Client: One residue catches my eye on this target: a tryptophan, the only one in the patch our binder covers, with greasy and charged neighbours. The target is a luciferase-like monooxygenase from Streptosporangium, possibly just one domain of it.
Target sequence: MAEVRIGYLLPTRDQVVRGDDDLSRLIEQARHAEALGFDSVWAGDSPLTRPRADPLLLLSAVAVADPRLTLGTAMLLPTLRHPILVAHQLATLDRLTGGRLIVGMGAGFPTAGTEAQFDAIGVPFRSRFSRLEESIEAMRRLWNGKDVSFTGRHFDFRGVTLAPAPTRPEGPPI
The binder is a 63-residue miniprotein, and this is where it starts.
Starting binder: MKYKEIDLDLSKKDTWEKDLKKIKEQAKEHIDDLVEIYDEEKKKNKNFIFLKVGGFIFQKEDN

Modelled complex:
């Protein structure tokens, strides 16, 4: 028998639009969603022209406030960050959740706002899909190894060991 | 693609912004359609993990 799960997507953009700087209200909504029987809580990663709270930092606060919810990103844009840093952050969050993290990843929609975001951080927008694929490969190696070296089209690094390790050697589900 | 964003007319704009109970009711109201869409996407990609539907995320346990 198939089991269906419904997750609540935290309204991080709507909070900014309303001018509400009190991020604790999002955490309260997550706890309320759990009390109403939602199975999970999720946060999006912006295009910067429609900014919102950082999903990883927000979800880490939710993880502490509610130890039962499954937490997820929908969607994290890992190419806005270096894959070593993303892998480190995700492993840390995975540990904070005790392995209840699901990472939805995207390359970004082709909008002027998204392109401006990539431009602002110095990452070529047109490379976003190949960078995403390579980022995921690099992160899986970093999670499952020590003294990891990687040579790819976009990233090149030597002898990196991350701590903490994720709860599973393959990392959180992507 | 491990996820799909769908724009079904499952809820009015106001429902997504403020009312957790309305979001949950709308998800339950359309559950059969969501299962069908999920199963179709799973056939295309065995690593498919969720549907993003406005104010909520839909998942189905894999067989």
């Amino acid at each position: 028998m198939a089991e269906v799960r419904i997750g609540y997507l935290l309204p991080t953009r709507d909070q900014v639009v309303r001018g509400d700087d009190d991020l604790s209200r999002l955490i309260e909504q997550a706890r309320h969603a759990e009390a109403l029987g939602f199975d999970s809580v999720w946060a999006g990663d912006s295009p910067l022209t429609r900014p919102r709270a950082d999903p990883l930092l927000l979800l880490s606060a939710v993880a502490v406030a509610d130890p039962r919810l499954t937490l997820g990103t929908a969607m994290l844009l890992p190419t806005l960050r270096h894959p070593i840093l993303v892998a480190h952050q995700l492993a840390t969050l995975d540990r904070l959740t005790g392995g209840r993290l699901i990472v939805g990843m995207g390359a970004g929609f082709p909008t002027a706002g998204t392109e401006a975001q990539f431009d602002a951080i110095g990452v070529p927008f047109r490379s976003r899909f190949s960078r995403l694929e390579e980022s995921i490969e690099a992160m899986r190696r970093l999670w499952n190894g020590k003294d990891v070296s990687f040579t790819g089209r976009h990233f090149d690094f030597r002898g990196v060991t991350l701590a903490p390790a994720p709860t599973r050697p393959e990392g959180p589900p992507i | 693609m491990k996820y799909k964003e769908i724009d079904l007319d499952l809820s009015k704009k106001d429902t997504w912004e403020k009312d957790l109970k309305k979001i949950k009711e709308q998800a339950k109201e359309h559950i059969d359609d969501l299962v069908e869409i999920y199963d179709e996407e799973k056939k295309k990609n065995k690593n498919f993990i969720f549907l993003k539907v406005g104010g909520f995320i839909f998942q189905k346990e894999d067989n």
What meets that tryptophan?

Consultant: It is the target's W42, and in the starting model the binder's F50, I57 and Q59 lie against it. The binder's second strand also pairs, backbone to backbone, with the target's E3, R5, G7 and L9. Its first helix covers a greasy patch including the target's I6, Y8, L36 and F38. Bear in mind that the structures and the verdicts alike are a prediction model's reading of the interface, not laboratory results.

Client: The first step combines three mutations: L20H in helix 1, K52N in strand 1 and E61K in strand 2. Would you expect them to loosen this binder's hold on the target?

Consultant: Yes, the hold is predicted to loosen, so the parent stays as it is. In the parent, L20 nestles among the target's Y8, H32, A33, L36 and F38. K52's side chain hydrogen-bonds to the backbone of the target's A74, and E61 pairs through its backbone with the target's E3. The variant's placement is too uncertain to read new contacts. Histidine is more polar than leucine and probably suits that greasy pocket less, but the three mutations can't be separated.

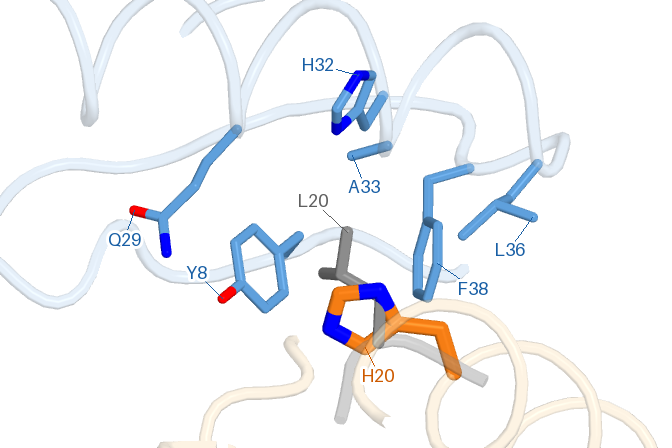
Close-up of L20H, with the old side chain gray, the new one orange and the target's Y8, Q29, H32, A33, L36 and F38 blue. The close-ups each come from a single predicted structure, whose polar contacts are dashed; the text counts only contacts that most of the models share.

Client: The next step is G54L, in the loop before strand 2. Is this variant better, worse, or the same as the parent for binding the target?

Consultant: Worse, by the prediction, and the parent is kept. G54 has only a slight contact with the target's L9, so little is lost there directly. The model can't place the leucine variant reliably. Leucine's extra bulk may not fit in this tight spot, though the contacts alone don't show it.

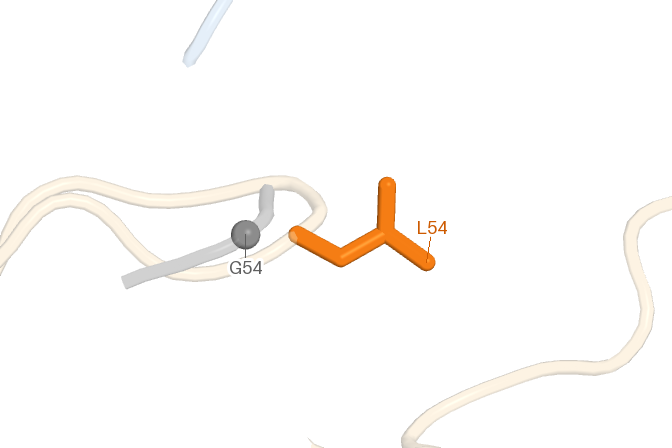
Close-up of G54L; no target residue lies close enough to be drawn.

Client: Now I23V, in helix 1. Is the variant worse at binding the target than the parent?

Consultant: No, it is predicted to be better, and I23V joins the parent. Isoleucine rests on the target's Y8 and F38, and valine rests on the same two. Valine is slightly smaller and just as greasy, so it still suits the patch. The contacts don't explain why it should come out ahead.

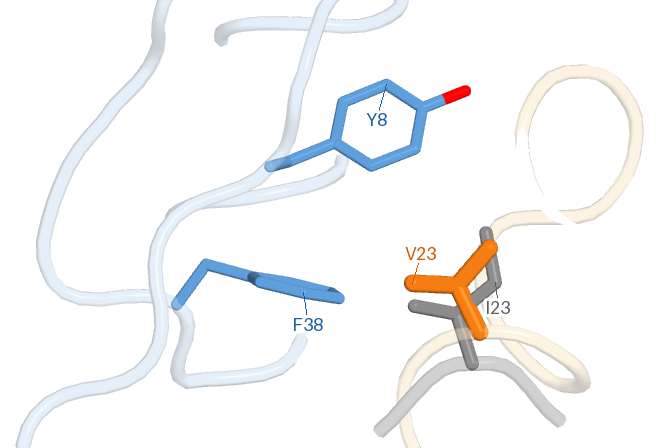
Close-up of I23V beside the target's Y8 and F38.

Client: This step changes K52 alone, to glutamine: K52Q. Does the variant bind the target less or more avidly than the parent?

Consultant: Less avidly, according to the prediction, so lysine stays. K52 hydrogen-bonds through its side chain to the backbone of the target's A74 and lies against A74 and M75. Glutamine keeps only faint contact with the target's L9 and A74, perhaps because it is shorter. Elsewhere, the binder's D9 gains a salt bridge with the target's R18, L10 reaches P11 and E17 reaches H32. The binder's K2 loses its contacts with the target's I174. On balance, the gains don't rescue the variant.

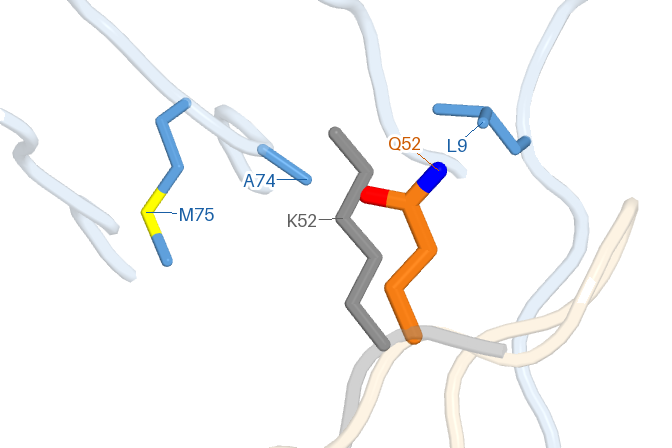
Close-up of K52Q with the target's L9, A74 and M75.

Client: Next come two strand 2 mutations together, I57L and E61H. Does this variant hold on to the target more tightly?

Consultant: Seemingly not; its predicted grip loosens greatly, and the parent is unchanged. I57 pairs through its backbone with the target's G7 and sets its side chain against W42. E61 pairs with the target's E3 and, in this parent, also forms a salt bridge with R5. No dependable arrangement emerges for the variant. Histidine is a poor substitute for a negative charge facing arginine, which may contribute, but the step doesn't isolate either mutation.

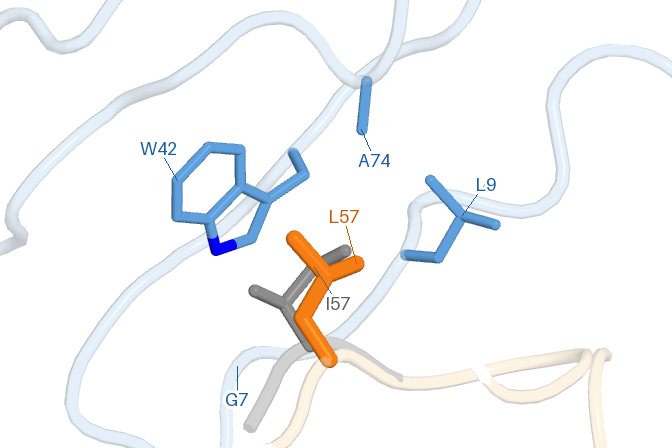
Close-up of I57L with the target's G7, L9, W42 and A74.

Client: I57L returns in this step, now with L20P in helix 1. Would you expect the pair to loosen the binder's hold?

Consultant: No, the predicted hold is about the same, and with no gain the pair isn't carried forward. P20 still meets the target's Y8, H32 and A33 but gives up L36 and F38. L57 keeps the backbone pairing with G7 and the contact with W42, and adds L9 and A74. The binder's K18 also gains a backbone hydrogen bond to the target's Y8 and a contact with P11, while K2 again loses I174. The greasy contacts gained at 57 may offset those lost at 20.

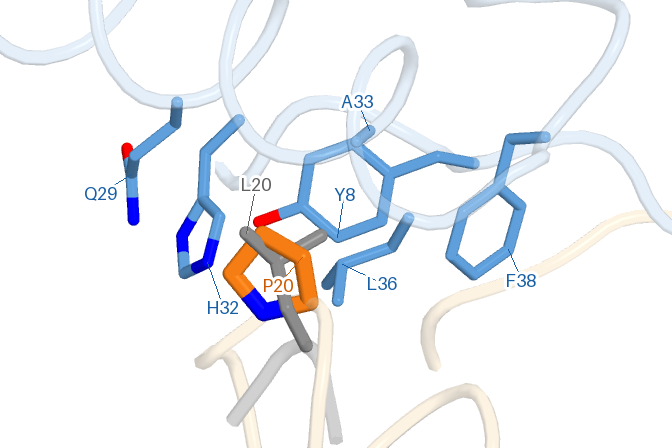
Close-up of L20P with the target's Y8, Q29, H32, A33, L36 and F38.

Client: This step pairs E5I, in the loop before helix 1, with K52I. Is the variant better, worse, or the same as the parent?

Consultant: Much worse, as predicted, so both mutations are dropped. E5 makes only a marginal contact with the target's F109. K52 does more, with its side-chain hydrogen bond to the backbone of A74 and its contact with M75. The variant has no pose worth interpreting. Isoleucine's side chain can't form a hydrogen bond, a likely cost at 52, although E5I may share the blame.

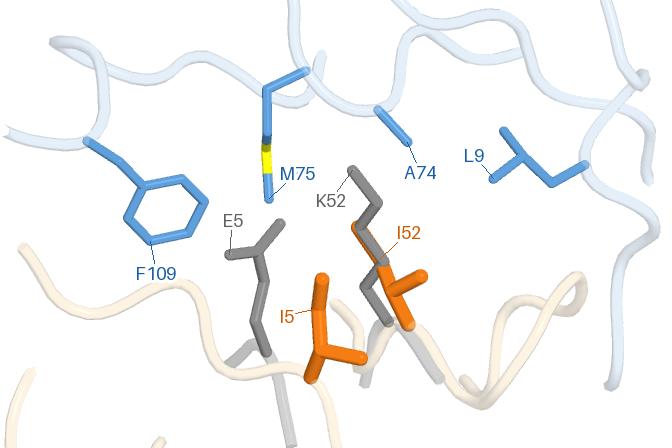
Close-up of K52I and E5I with the target's L9, A74, M75 and F109.

Client: Here are three at once: K52Y, Q59T and E61M. Is this variant worse at binding the target than the parent?

Consultant: Yes, it is predicted to be far worse, and the parent stands. Before the change, K52 holds the backbone of the target's A74, Q59 pairs through its backbone with R5, and E61 pairs with E3 while bridging to R5. What replaces those contacts can't be said with confidence. Methionine has no charge to offer R5, which may be part of the loss, but the three mutations come as a package.

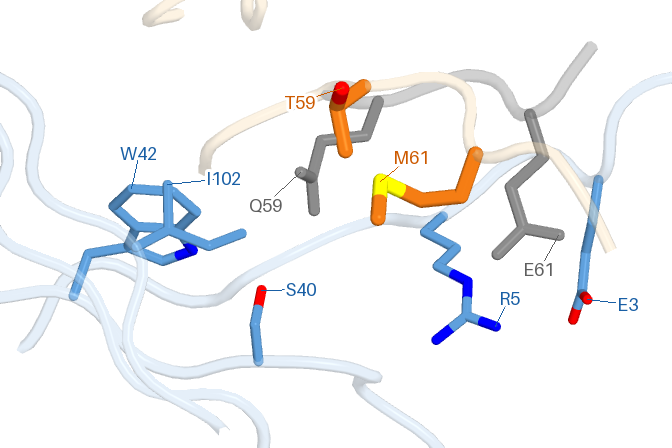
Close-up of E61M and Q59T with the target's E3, R5, S40, W42 and I102.

Client: The next trio is F50K, Q59L and N63H. Less avid or more avid than the parent?

Consultant: Much less avid, by the prediction, and nothing is carried forward. F50, in the loop before strand 1, sits against the target's W42, M75 and G104. Q59 pairs with R5 through its backbone, and N63's side chain hydrogen-bonds to the backbone of M1. The model finds no convincing fit for the variant. Lysine swaps an aromatic ring for a charge beside W42, a plausible handicap, but no single mutation can be singled out.

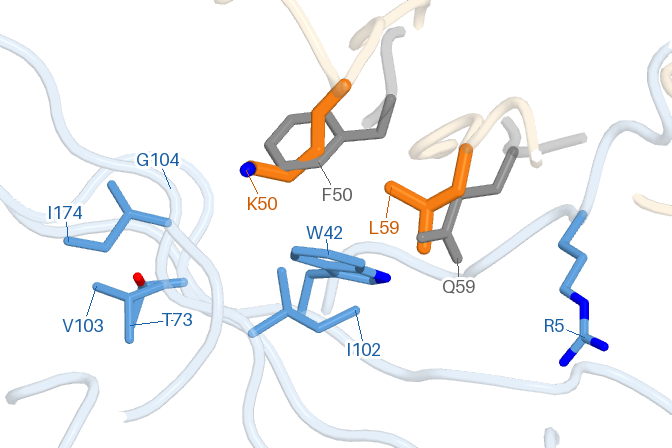
Close-up of F50K and Q59L with the target's R5, W42, T73, I102, V103, G104 and I174.

Client: F50 changes again in this step, to asparagine, alongside E61D. Does the F50N and E61D variant hold on more tightly?

Consultant: Seemingly not; its predicted grip is far looser, and the parent remains. F50 provides the aromatic contact with the target's W42, and E61 the salt bridge with R5. The variant's own contacts remain unknown for lack of a trustworthy pose. Asparagine is small and polar, so it probably can't replace the ring. Aspartate keeps the negative charge on a shorter side chain, and its share of the loss is unclear.

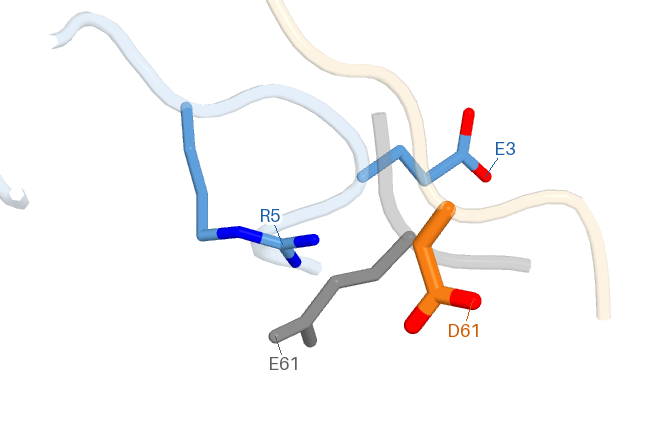
Close-up of E61D with the target's E3 and R5.

Client: This step has K24L in helix 1, I49L in the loop before strand 1, and Q59E in strand 2. Would you expect it to loosen the binder's hold?

Consultant: No, the hold is predicted to tighten, and all three mutations enter the parent. K24 gives up a side-chain hydrogen bond to the backbone of the target's L36, but L24 rests on I6, G37 and F38. L49 settles on I174, which I49 only grazed. E59 keeps the backbone pairing with R5 and adds a salt bridge to it. K52's contact with A74 and N63's hydrogen bond to M1 are lost. The new charge pairing with R5 is a likely help, but the credit can't be divided.

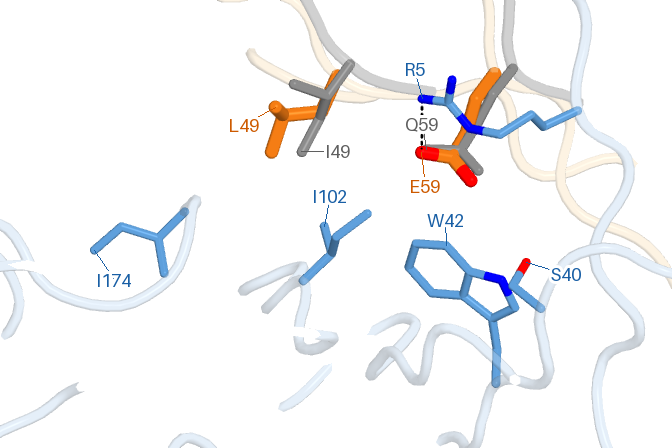
Close-up of Q59E and I49L with the target's R5, S40, W42, I102 and I174.

Client: Now a single mutation in strand 2, F58W. Better, worse, or the same as the parent?

Consultant: Far worse, the model predicts, so phenylalanine stays. F58 lies against the target's V4 and I6, a greasy pair that suits its ring. With tryptophan, the complex can't be modelled with confidence. Tryptophan is also aromatic, so its larger size is the likelier problem.

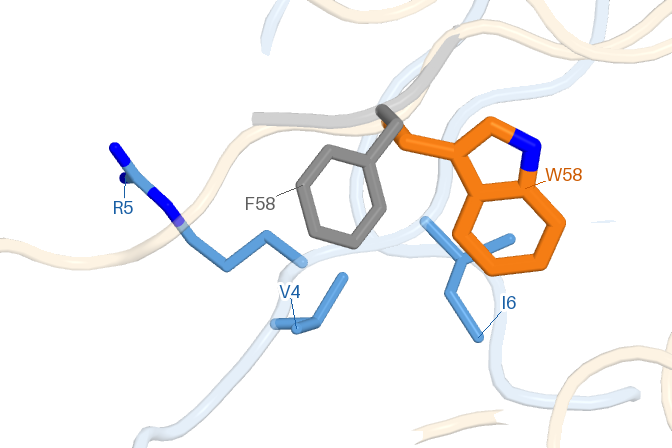
Close-up of F58W with the target's V4, R5 and I6.

Client: The next step joins E17D in helix 1 with F56Y in strand 2. Is that variant worse at binding than the parent?

Consultant: No, it is predicted to be better, and both mutations are kept. E17 only skims the target's Y8, whereas D17 hydrogen-bonds to H32 and meets L36. F56 rests on I6; Y56 has just light contact with I6, G7 and L9. Elsewhere, the binder's D7 forms a salt bridge with the target's R18, and L8 meets P11 and makes a backbone hydrogen bond to R18. K2 loses I174. The new polar contacts with H32 and R18 may account for the gain, though the two mutations aren't tested apart.

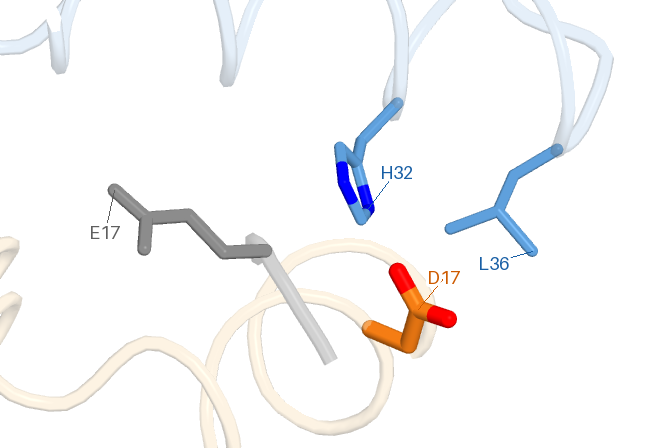
Close-up of E17D with the target's H32 and L36, the old binder laid onto the new pose.

Client: This step fills both glycines and changes their neighbour: G54M, G55I and I57M. Does it bind less or more avidly than the parent?

Consultant: Far less avidly, by the prediction, and the parent is retained. G54 is close to the target's L9, G55 pairs with L9 backbone to backbone, and I57 pairs with G7 while covering W42. The variant yields no clear picture of its contacts. Side chains at the two glycines may simply take up too much room, but I57M changes too.

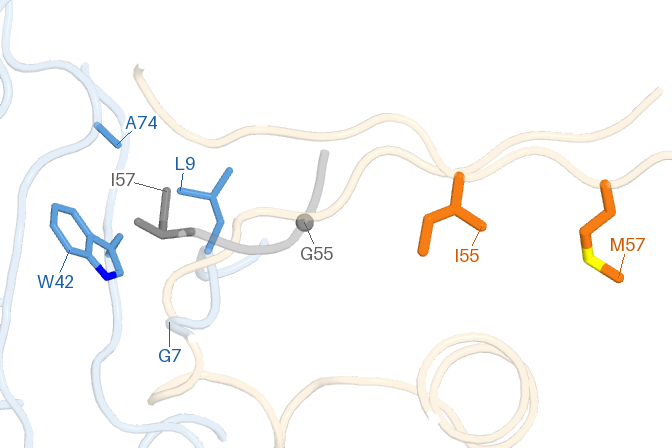
Close-up of I57M and G55I with the target's G7, L9, W42 and A74, the variant laid onto the earlier design's pose.

Client: I57L appears once more, this time with L20S. Does the variant hold on more tightly?

Consultant: Seemingly not; its predicted grip weakens greatly, and neither mutation is carried forward. L20 now reaches the target's Q29 as well as Y8, H32, A33, L36 and F38. I57 still pairs with G7 and covers W42. The model leaves the variant's position unsettled. Serine is small and polar, so it likely fills the greasy pocket poorly. I57L was neutral beside L20P in an earlier parent, which points towards serine without proving it.

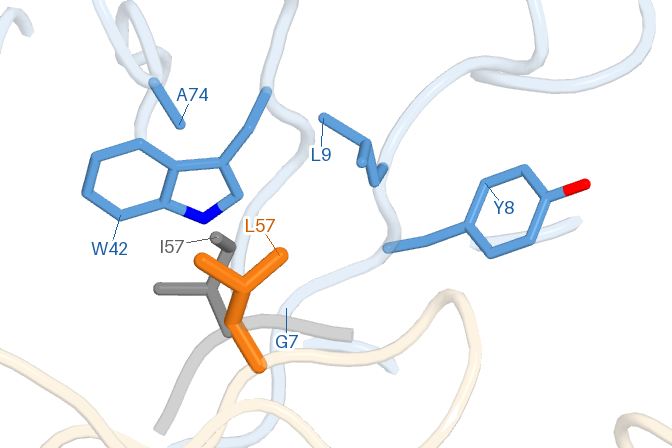
Close-up of I57L with the target's G7, Y8, L9, W42 and A74.

Client: F58W comes back here, joined by K60I at the next outward-facing position I can see in strand 2. Would you expect this to loosen the hold?

Consultant: Yes, the predicted hold loosens greatly, and the parent doesn't change. F58 covers the target's V4 and I6, and K60 rests on A2. Again, the new interface can't be resolved. F58W alone was already predicted to be far worse, so tryptophan's size may again be enough to explain the result. K60I can't be judged from this pair.

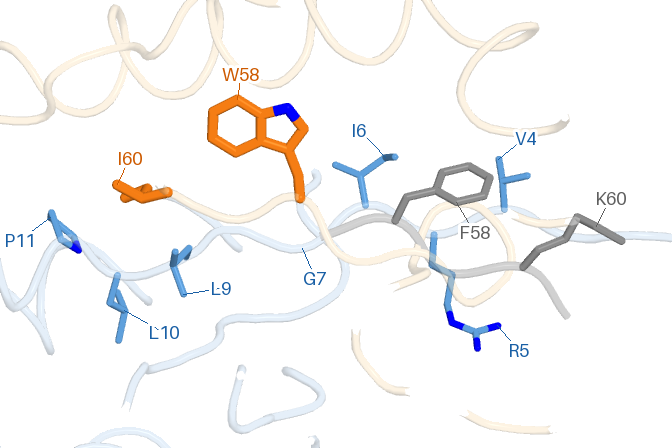
Close-up of F58W and K60I with the target's V4, R5, I6, G7, L9, L10 and P11, the variant laid onto the earlier design's pose.

Client: Next, D9L in the loop before helix 1, with G55L and I57N. Better, worse, or the same?

Consultant: Much worse, as predicted, so the parent stays. D9 forms a salt bridge with the target's R18, G55 pairs with L9 through its backbone, and I57 pairs with G7 and covers W42. The variant's contacts are left undefined. Leucine can't replace D9's charge opposite R18, a probable cost, but the other two mutations may matter as much.

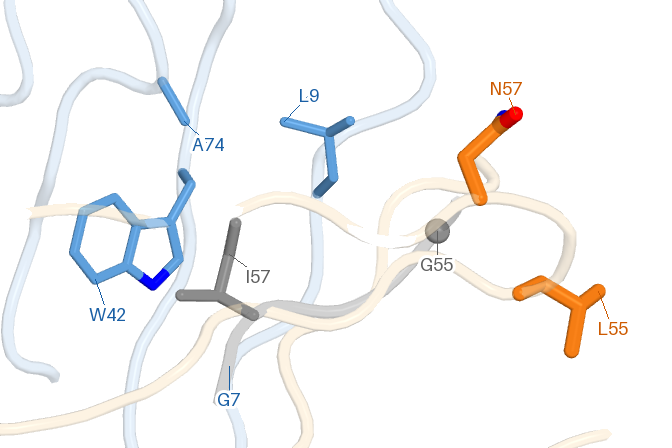
Close-up of I57N and G55L with the target's G7, L9, W42 and A74, the variant laid onto the earlier design's pose.

Client: And Y56K, in strand 2? Is it worse at binding the target than the parent?

Consultant: Yes, it is predicted to be far worse, and tyrosine is kept. Y56 has only light contact with the target's I6, G7 and L9, so those contacts don't explain so large a drop. A charged lysine may suit these mostly greasy neighbours less than an aromatic ring does. The variant's pose is too doubtful to show more.

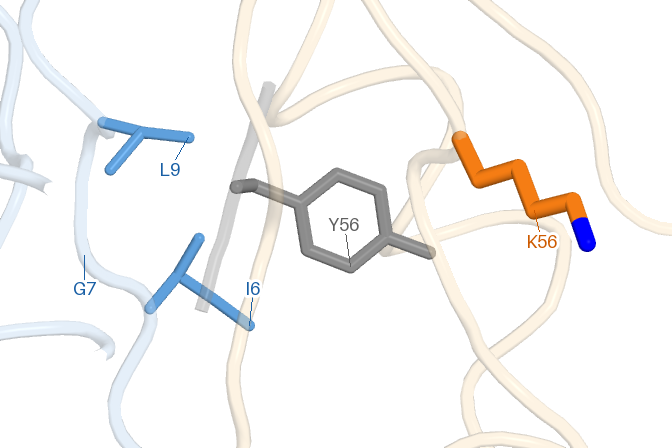
Close-up of Y56K with the target's I6, G7 and L9, the variant laid onto the earlier design's pose.

Client: Which design stands as the overall best?

Consultant: The parent that carries E17D, I23V, K24L, I49L, F56Y and Q59E. It is predicted to be far better than the starting binder, with a confidently modelled interface.
Final binder: MKYKEIDLDLSKKDTWDKDLKKVLEQAKEHIDDLVEIYDEEKKKNKNFLFLKVGGYIFEKEDN

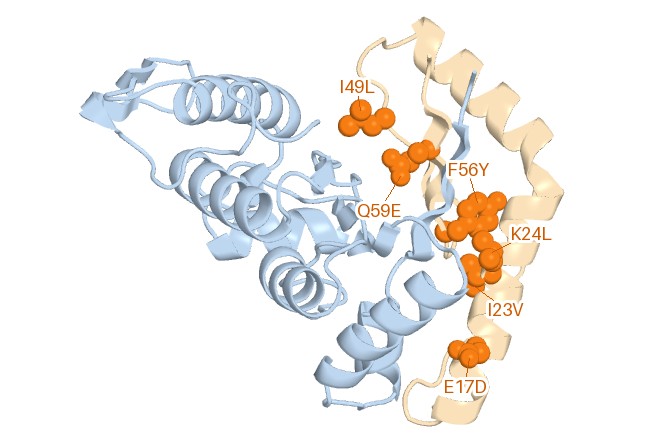
The whole final complex, with the target pale blue, the binder pale orange and the side chains that differ from the start as orange spheres.

Client: So what does this target want from a binder?

Consultant: On the helix, the predictions favor greasy side chains at 20, 23, 24 and 27, facing the target's I6, Y8, L36 and F38. Polar replacements at 20 fared badly, though always in company. Aspartate at 17 suits H32. Near the helix's start, D7 and D9 answer the positive R18, and W16 covers R25 and H32.

Around W42, they favor F50 and a greasy residue at 57. Leucine at 57 is not ruled out, since its results depended on its partners. K52 deserves keeping for its side-chain hydrogen bond to the backbone of A74; even glutamine alone was predicted to be worse. Leucine at 49 adds contact with P173 and I174.

Along strand 2, they favor phenylalanine at 58, not tryptophan, and an aromatic ring at 56, not lysine. Glutamates at 59 and 61 both bridge to R5, although every change at 61 came with others. Glycine looks safest at 54, where leucine alone was predicted to be worse, and probably at 55. What to avoid, then, is bulk at the glycines, polar groups in the greasy helix patch, and losing the negative charges that face R5 and R18.